Biochemist: A lysine in an exposed loop marks this site, the one that carries the lipoyl group in glycine cleavage system H protein. That protein is our target, and the binder is a 67-residue minibinder.

The target sequence: MLQRFSGIFGSSTSSFTRALAQVLRFSESHEFVRADGDKGVIGITDFAQSHLGELVFVEVPELGSKFEKNDTVGTLESVKSASDVLAPVSGEVVKINERLTDEPLLVNTSPMDEGWLAEIKLSNVTELEDLMDEAAYAEFCKHEEH

The starting binder: DIDDALRRFLDNLYRILLRRFRAAVDGGDGEDDEEELYRRVMEYIERRYEKFKYRRRRRRRRRRRRR

Modelled complex:
Amino acid sequence: MLQRFSGIFGSSTSSFTRALAQVLRFSESHEFVRADGDKGVIGITDFAQSHLGELVFVEVPELGSKFEKNDTVGTLESVKSASDVLAPVSGEVVKINERLTDEPLLVNTSPMDEGWLAEIKLSNVTELEDLMDEAAYAEFCKHEEH
Amino acid sequence: DIDDALRRFLDNLYRILLRRFRAAVDGGDGEDDEEELYRRVMEYIERRYEKFKYRRRRRRRRRRRRR
Repeated sequence: MLQRFSGIFGSSTSSFTRALAQVLRFSESHEFVRADGDKGVIGITDFAQSHLGELVFVEVPELGSKFEKNDTVGTLESVKSASDVLAPVSGEVVKINERLTDEPLLVNTSPMDEGWLAEIKLSNVTELEDLMDEAAYAEFCKHEEH
Repeated sequence: DIDDALRRFLDNLYRILLRRFRAAVDGGDGEDDEEELYRRVMEYIERRYEKFKYRRRRRRRRRRRRR
């Protein structure tokens, strides 16, 4: 949603803030964070959902829970297996996707749009710099052959 | 709550596997081994259900810090 005004919370220049407003980053465990200032929406990537298969249950984190980077924040149960969702960055849950209770398949059909898991308030925005951007993540996925 | 999560997991898993089971029967030979395939599907569902229960109990214990 373009309702977020990038850089309004932390910047004085509109041209730079718009360019930096939405930062999309990826972890090696196939989570994404789409950040705007000190808030970010997290979920799993299309690569991850395609390898998991059809989801039968999604456990999202609880509102107000706090976690550190790489803590388990949720669980995805597919027909084939279960997978932990690891926090790509440290923070506190401020919103959850309540649709996933009844519609776990949203994670399969729309992983990075409607199938988001949680919105978090980042406790350390510099952690985004340690994650892969889109180009690096695409290259990473090519080399994950196991 | 907890009982609802277990029911949703089981219902969704069952629905998907039965759909796949039906497709396999219709697309394959569709012969006398249908009962054996069904039995294997039900055994698989039971194994996944037990693992799901274990994972949920473990994960809820780890979340006690937030209280």

Structural biologist: That lysine is the target's Lys80. Two binder helices lie against the neighbouring Val79, the strand residues Val56, Phe57 and Glu77, and an acidic rim including Glu54, Glu59 and Asp102. All structures and outcomes here are computed, not measured. Each design is compared with the best so far, the incumbent.

Biochemist: In the binder's first helix, Ile16 rests against the target's Glu54 and Val79. What is the predicted verdict on I16N?

Structural biologist: Strongly detrimental. The model finds no reliable way to dock this design. A small polar amide is probably a poor substitute for the branched hydrocarbon that covers Val79.

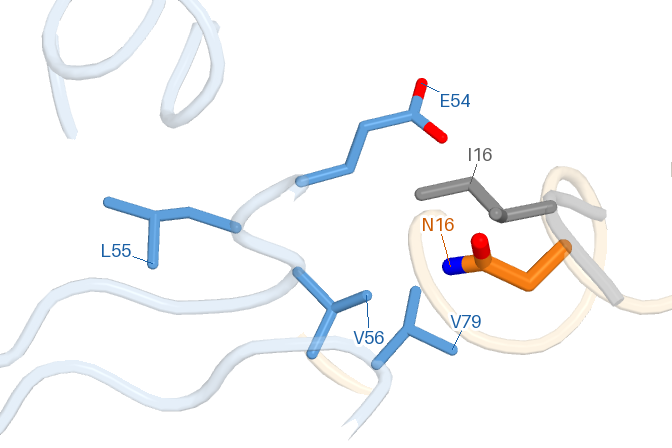
I16N near the target's Glu54, Val56 and Val79, with the old side chain gray, the new one orange and target residues blue. In every panel, a dashed line is a polar contact in that particular model; the text goes by what most predictions agree on, which may be fewer bonds.

Biochemist: Arg59, in the binder's tail, packs and forms a salt bridge with the target's Glu59 and hydrogen-bonds to its Thr75. Would I16N/R59N be a predicted gain or loss?

Structural biologist: A large loss, again without a trustworthy pose. Asparagine cannot keep the salt bridge, but I16N alone already does great harm, so we learn little about the tail.

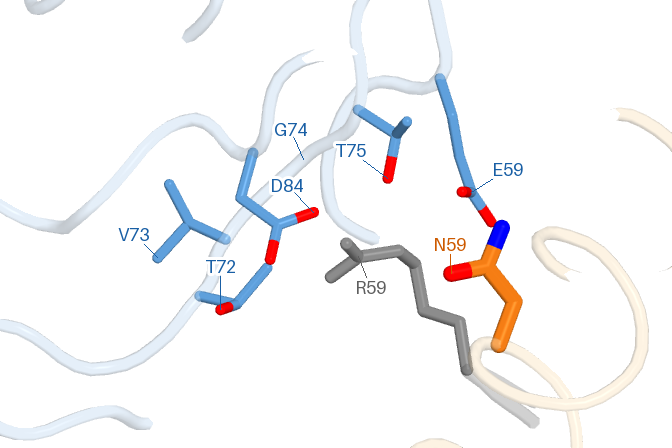
R59N with the target's Glu59, Thr75 and Asp84.

Biochemist: Take R59K alone, at that same contact with Glu59 and Thr75. Is complex formation predicted to be favoured or disfavoured?

Structural biologist: Favoured, and this design becomes the incumbent. Lys59 keeps the packing, the salt bridge and the hydrogen bond. A positive charge suits an acidic neighbour, but the unchanged contacts don't explain why lysine does better.

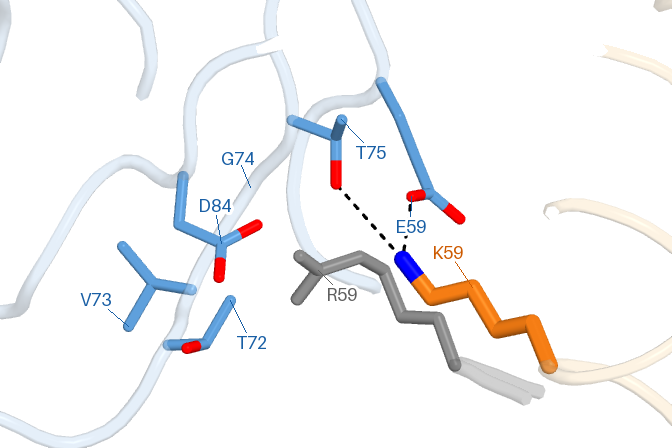
R59K beside the target's Glu59 and Thr75.

Biochemist: Leu17, in the binder's first helix, leans on the target's Val79. For predicted binding, is L17K an upgrade or a downgrade?

Structural biologist: A steep downgrade. Lys17 makes no lasting contact with the target. Its charged tip presumably prefers water, leaving the valine without the nonpolar cover that leucine supplies.

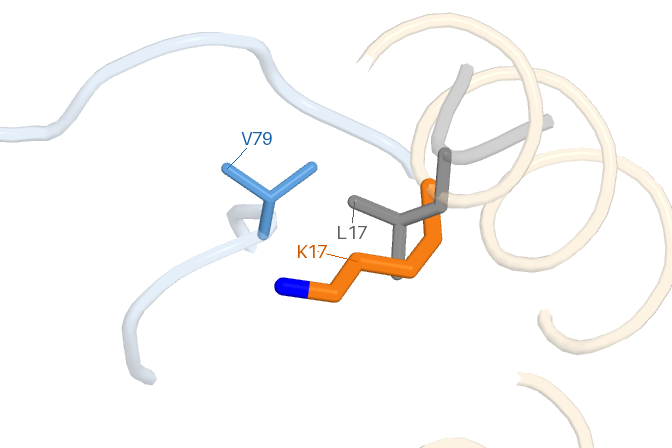
L17K and the target's Val79.

Biochemist: On the same helix, Arg8 packs against the target's Thr101, and Leu13 against its Val56 and Val79. How do the predictions judge R8K/L13I?

Structural biologist: As highly detrimental, with no dependable docking. Both replacements look conservative, yet lysine has less reach than arginine, and isoleucine branches closer to the backbone than leucine. Either could spoil the fit, and the pair doesn't tell us which.

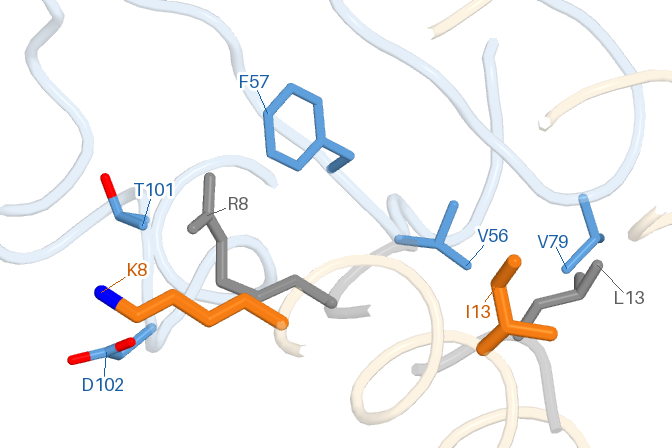
R8K/L13I with the target's Val56, Val79, Thr101 and Asp102.

Biochemist: What about R8Y by itself, putting a ring where the binder's arginine meets Thr101? Should we expect a gain or a loss?

Structural biologist: A heavy predicted loss, and the binder's placement becomes uncertain. The target's Asp102 is next door, so a flexible, positive side chain probably suits this spot better than a stiff, neutral one.

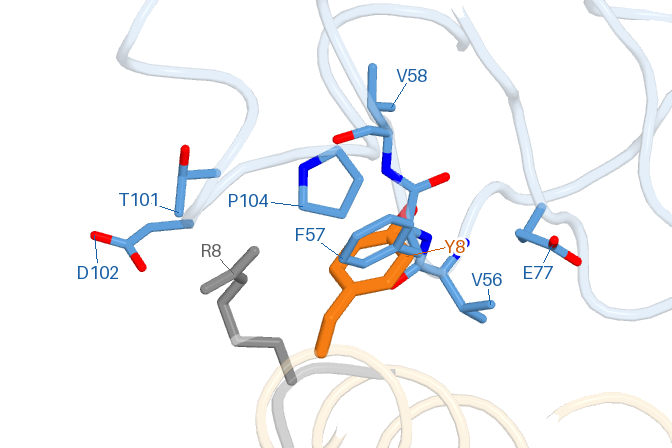
R8Y near the target's Phe57, Thr101 and Asp102.

Biochemist: In the binder's second helix, Tyr44 hydrogen-bonds to the backbone of the target's Val79. Does the model favour or disfavour the complex with Y44A?

Structural biologist: It strongly disfavours it. Ala44 has no persistent target contact, and a salt bridge from the binder's Arg63 to the target's Glu59 also disappears. A methyl group can neither reach the loop nor donate a hydrogen bond, and the distant loss suggests that the effect spreads along the interface.

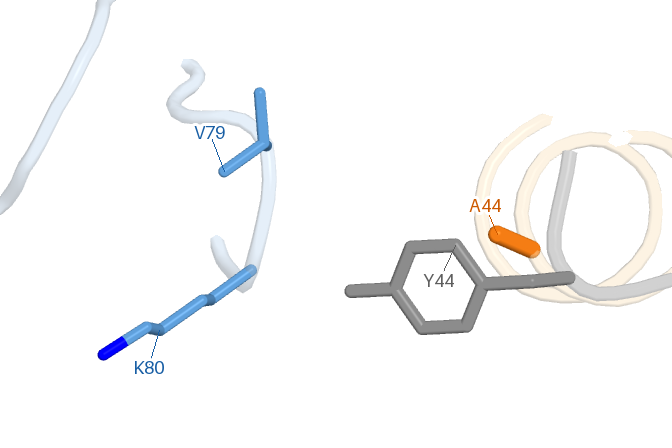
Y44A with the target's Val79 and Lys80.

Biochemist: Further along that helix, Arg48 and Arg55 form salt bridges with the target's Glu77. Arg48 also hydrogen-bonds to the backbone of Ser78 and Val79, while Arg55 touches Ala82. Is R48V/R55Y a predicted upgrade or downgrade?

Structural biologist: A major downgrade, with no convincing pose. Removing both charges plausibly leaves Glu77 without partners, and valine offers the backbone no donor. I can't divide the blame between the replacements.

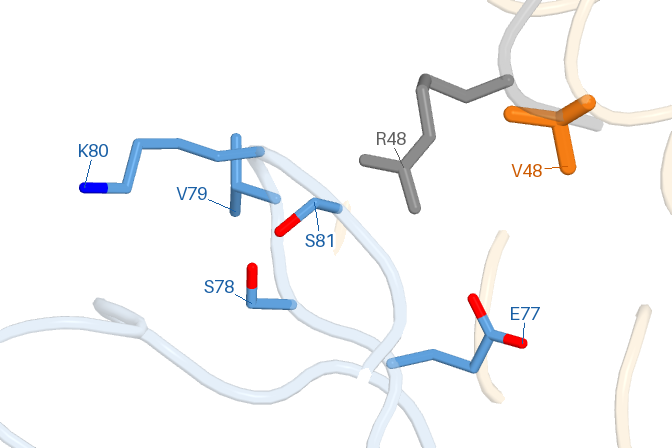
R48V with the target's Glu77, Ser78 and Val79.

Biochemist: Back on the first helix, Arg20 forms a salt bridge with the target's Glu54. What is the computed verdict on R20Y?

Structural biologist: Very detrimental. The design doesn't settle into a credible complex. Tyrosine can hydrogen-bond but cannot balance the glutamate's charge, which suggests that this pairing matters even at the edge of the site.

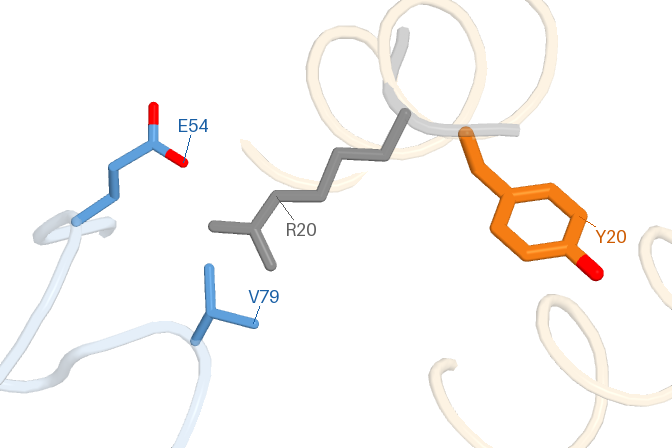
R20Y near the target's Glu54 and Val79.

Biochemist: R48L changes the arginine that holds Glu77 and the loop backbone, leaving the binder's Arg55 in place. A gain or a loss in modelled binding?

Structural biologist: A large loss, and no pose can be trusted. So replacing Arg48 is enough on its own. Leucine suits a helix, but it likely puts hydrocarbon against oxygens that need hydrogen-bond donors.

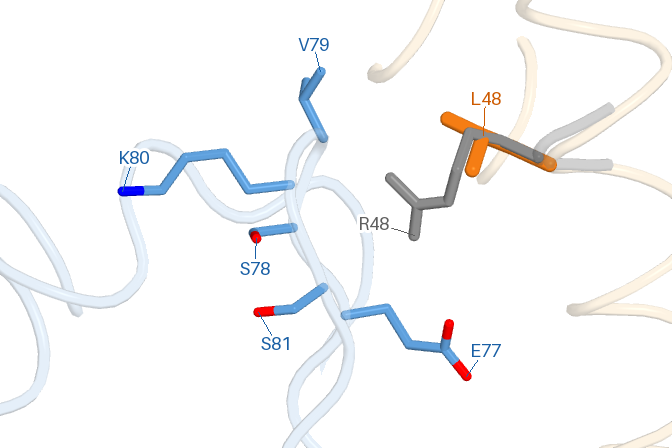
R48L with the target's Glu77, Ser78 and Val79.

Biochemist: And R48K/R55D, at both of those arginines facing Glu77? Is association expected to be favoured or disfavoured?

Structural biologist: Heavily disfavoured in the prediction, with the docking unresolved. Lysine keeps the charge but lacks arginine's broad array of donors, while aspartate could repel Glu77. Since they come together, we can't say whether Lys48 alone would be tolerated.

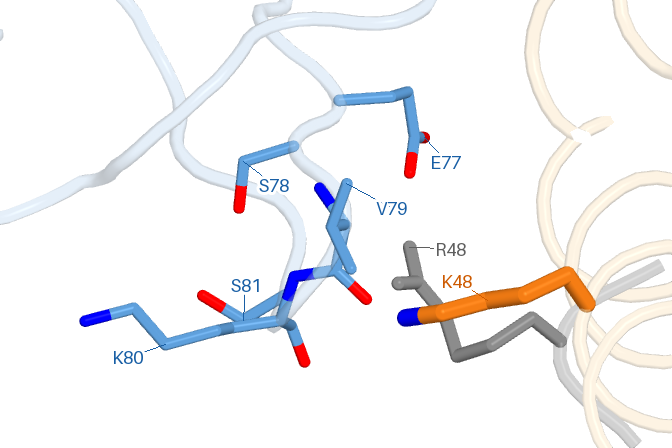
R48K near the target's Glu77, Val79 and Ser81.

Biochemist: Leu10 and Tyr14 belong to the binder's first helix, and neither has a regular contact with the target. Does L10R/Y14E come out as an upgrade or a downgrade?

Structural biologist: A predicted upgrade, and it takes over as the incumbent, with Lys59 retained. Neither new residue engages the target, so contacts don't explain the gain. Opposite charges about a turn apart might pair up and steady the helix, but that is conjecture, and neither replacement can be credited alone.

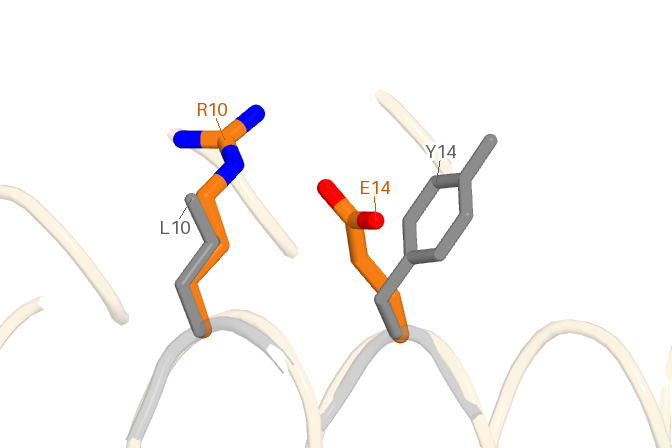
L10R/Y14E, with no target residue close enough to be drawn.

Biochemist: The binder's Phe9 sits against the target's Val56 and Glu77, while Arg65 in the tail has no stable partner there. What verdict does the model give F9W/R65K?

Structural biologist: Severely detrimental. Trp9 keeps those contacts and adds the target's Phe57, and Lys65 stays unengaged, but the binder's Leu17 loses its hold on Val79. The larger ring may nudge the helix out of position, though its effect isn't separated from the tail replacement. A new contact in one place can come with a loss in another.

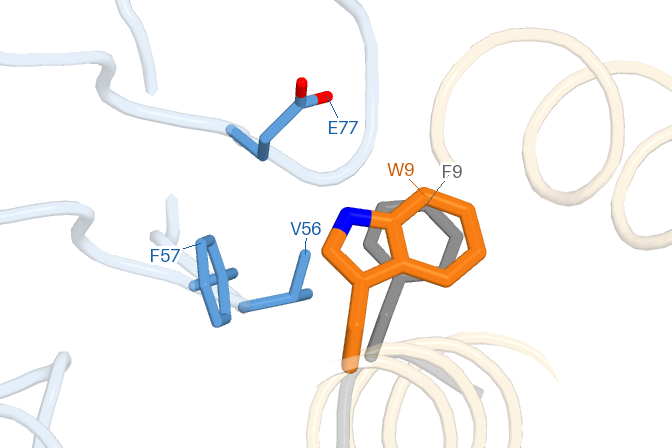
F9W against the target's Val56, Phe57 and Glu77.

Biochemist: In this incumbent, Arg8 both packs on the target's Thr101 and forms a salt bridge with Asp102. Would R8D bring a predicted gain or loss?

Structural biologist: A big loss, leaving no well-defined complex. Aspartate is short and would put negative charge near negative charge. Taken with the tyrosine and lysine designs, this suggests that the position needs arginine's reach and charge together.

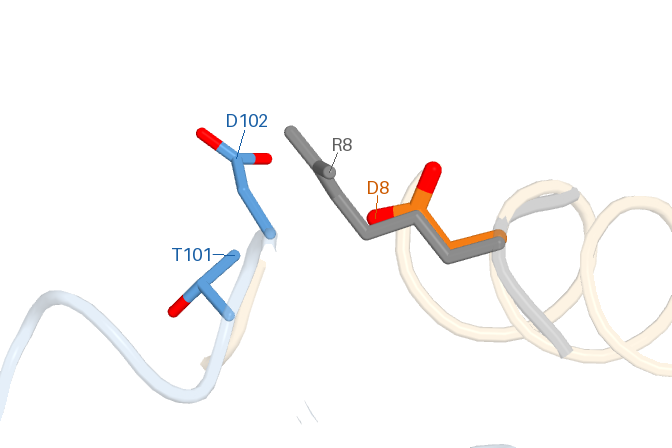
R8D with the target's Thr101 and Asp102.

Biochemist: F9N/R61Q changes the ring lying on Val56 and Glu77, plus a binder tail arginine with no consistent target contact. Is the complex computed to be favoured or disfavoured?

Structural biologist: Greatly disfavoured, and the model cannot place the binder with confidence. I suspect the loss of the ring's nonpolar surface, although R61Q isn't tested separately. With the tryptophan design, it hints that phenylalanine has the size and character this spot needs.

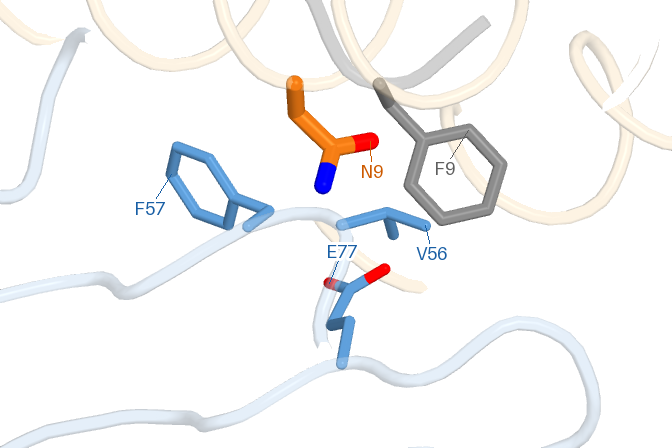
F9N near the target's Val56, Phe57 and Glu77.

Biochemist: Asp29 lies in the loop between the binder's helices, out of contact with the target. Is D29L a modelled upgrade or downgrade?

Structural biologist: Neither; predicted binding is about the same, so the incumbent stays. Leu29 doesn't engage the target either, which probably explains why so different a side chain matters so little.

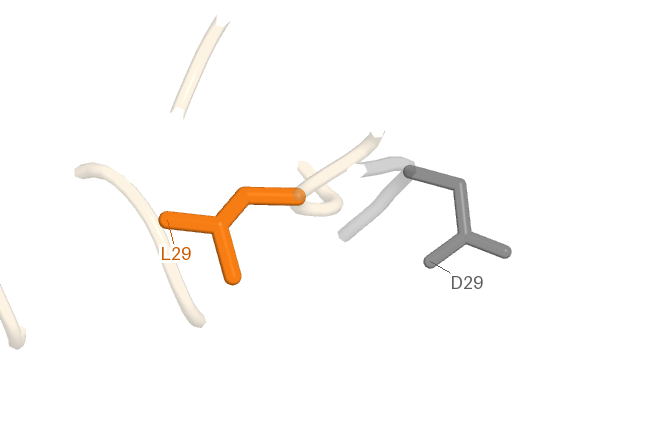
D29L, with no target residue near enough to be shown.

Biochemist: L17R/R67H replaces the leucine resting on the target's Val79 and the binder's terminal arginine, which has no settled target contact. The predicted verdict?

Structural biologist: Detrimental, though less severely than L17K was in its own comparison. Arg17 trades packing on Val79 for a hydrogen bond to its backbone, and His67 makes no steady contact. That bond may partly make up for lost nonpolar cover, but the histidine could also influence the result.

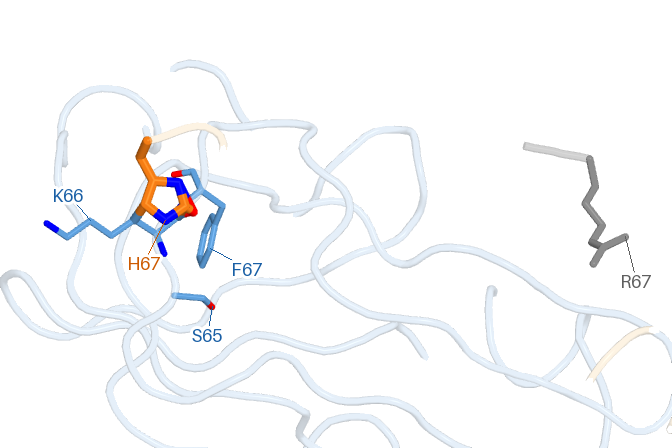
R67H with the target's Ser65, Lys66 and Phe67.

Biochemist: Which design is best overall?

Structural biologist: The one carrying L10R/Y14E/R59K. It is predicted to bind far better than the start, with a confidently modelled interface. None of those residues holds a steady target contact in this model, not even Lys59, so the gains may be indirect.

Its sequence: DIDDALRRFRDNLERILLRRFRAAVDGGDGEDDEEELYRRVMEYIERRYEKFKYRRRRKRRRRRRRR

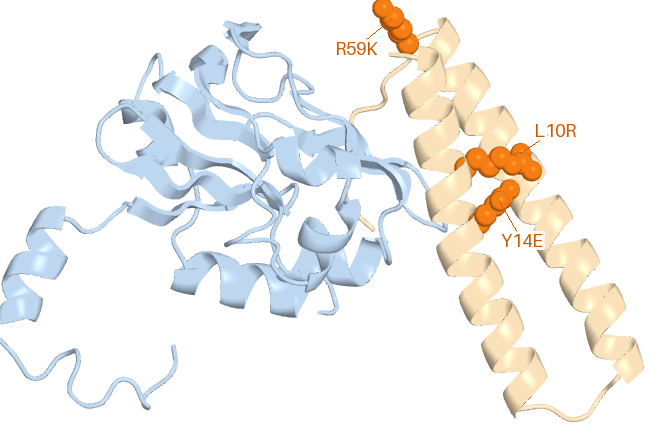
The whole final complex, with the target pale blue, the binder pale orange and the side chains that differ from the start as orange spheres.

Biochemist: So what does this target want from a binder?

Structural biologist: The predictions favour a nonpolar centre with positive charges around it. The binder's Phe9, Leu13, Ile16 and Leu17 cover the target's Val56 and Val79, with Ala5 and Phe52 against its Phe57. The target's backbone takes hydrogen bonds from the binder's Asn12 at Val56, and from Tyr44 and Arg48 at the loop leading into Lys80. Long, basic side chains meet the target's acids: Arg8 with Asp102, Arg20 with Glu54, Arg48 and Arg55 with Glu77, and Arg56 with Glu59. Ala5, Asn12, Phe52 and Arg56 are never varied, so the case for them rests on contacts alone.

The predictions argue against polar or charged residues at binder positions 16 and 17, against shortening Tyr44, and against removing the charge at 8, 20 or 48. Less directly, they warn against resizing Phe9 or trusting a conservative replacement within the interface. The room for change appears to lie outside that core, where they favour lysine at 59 and the pairing of Arg10 with Glu14.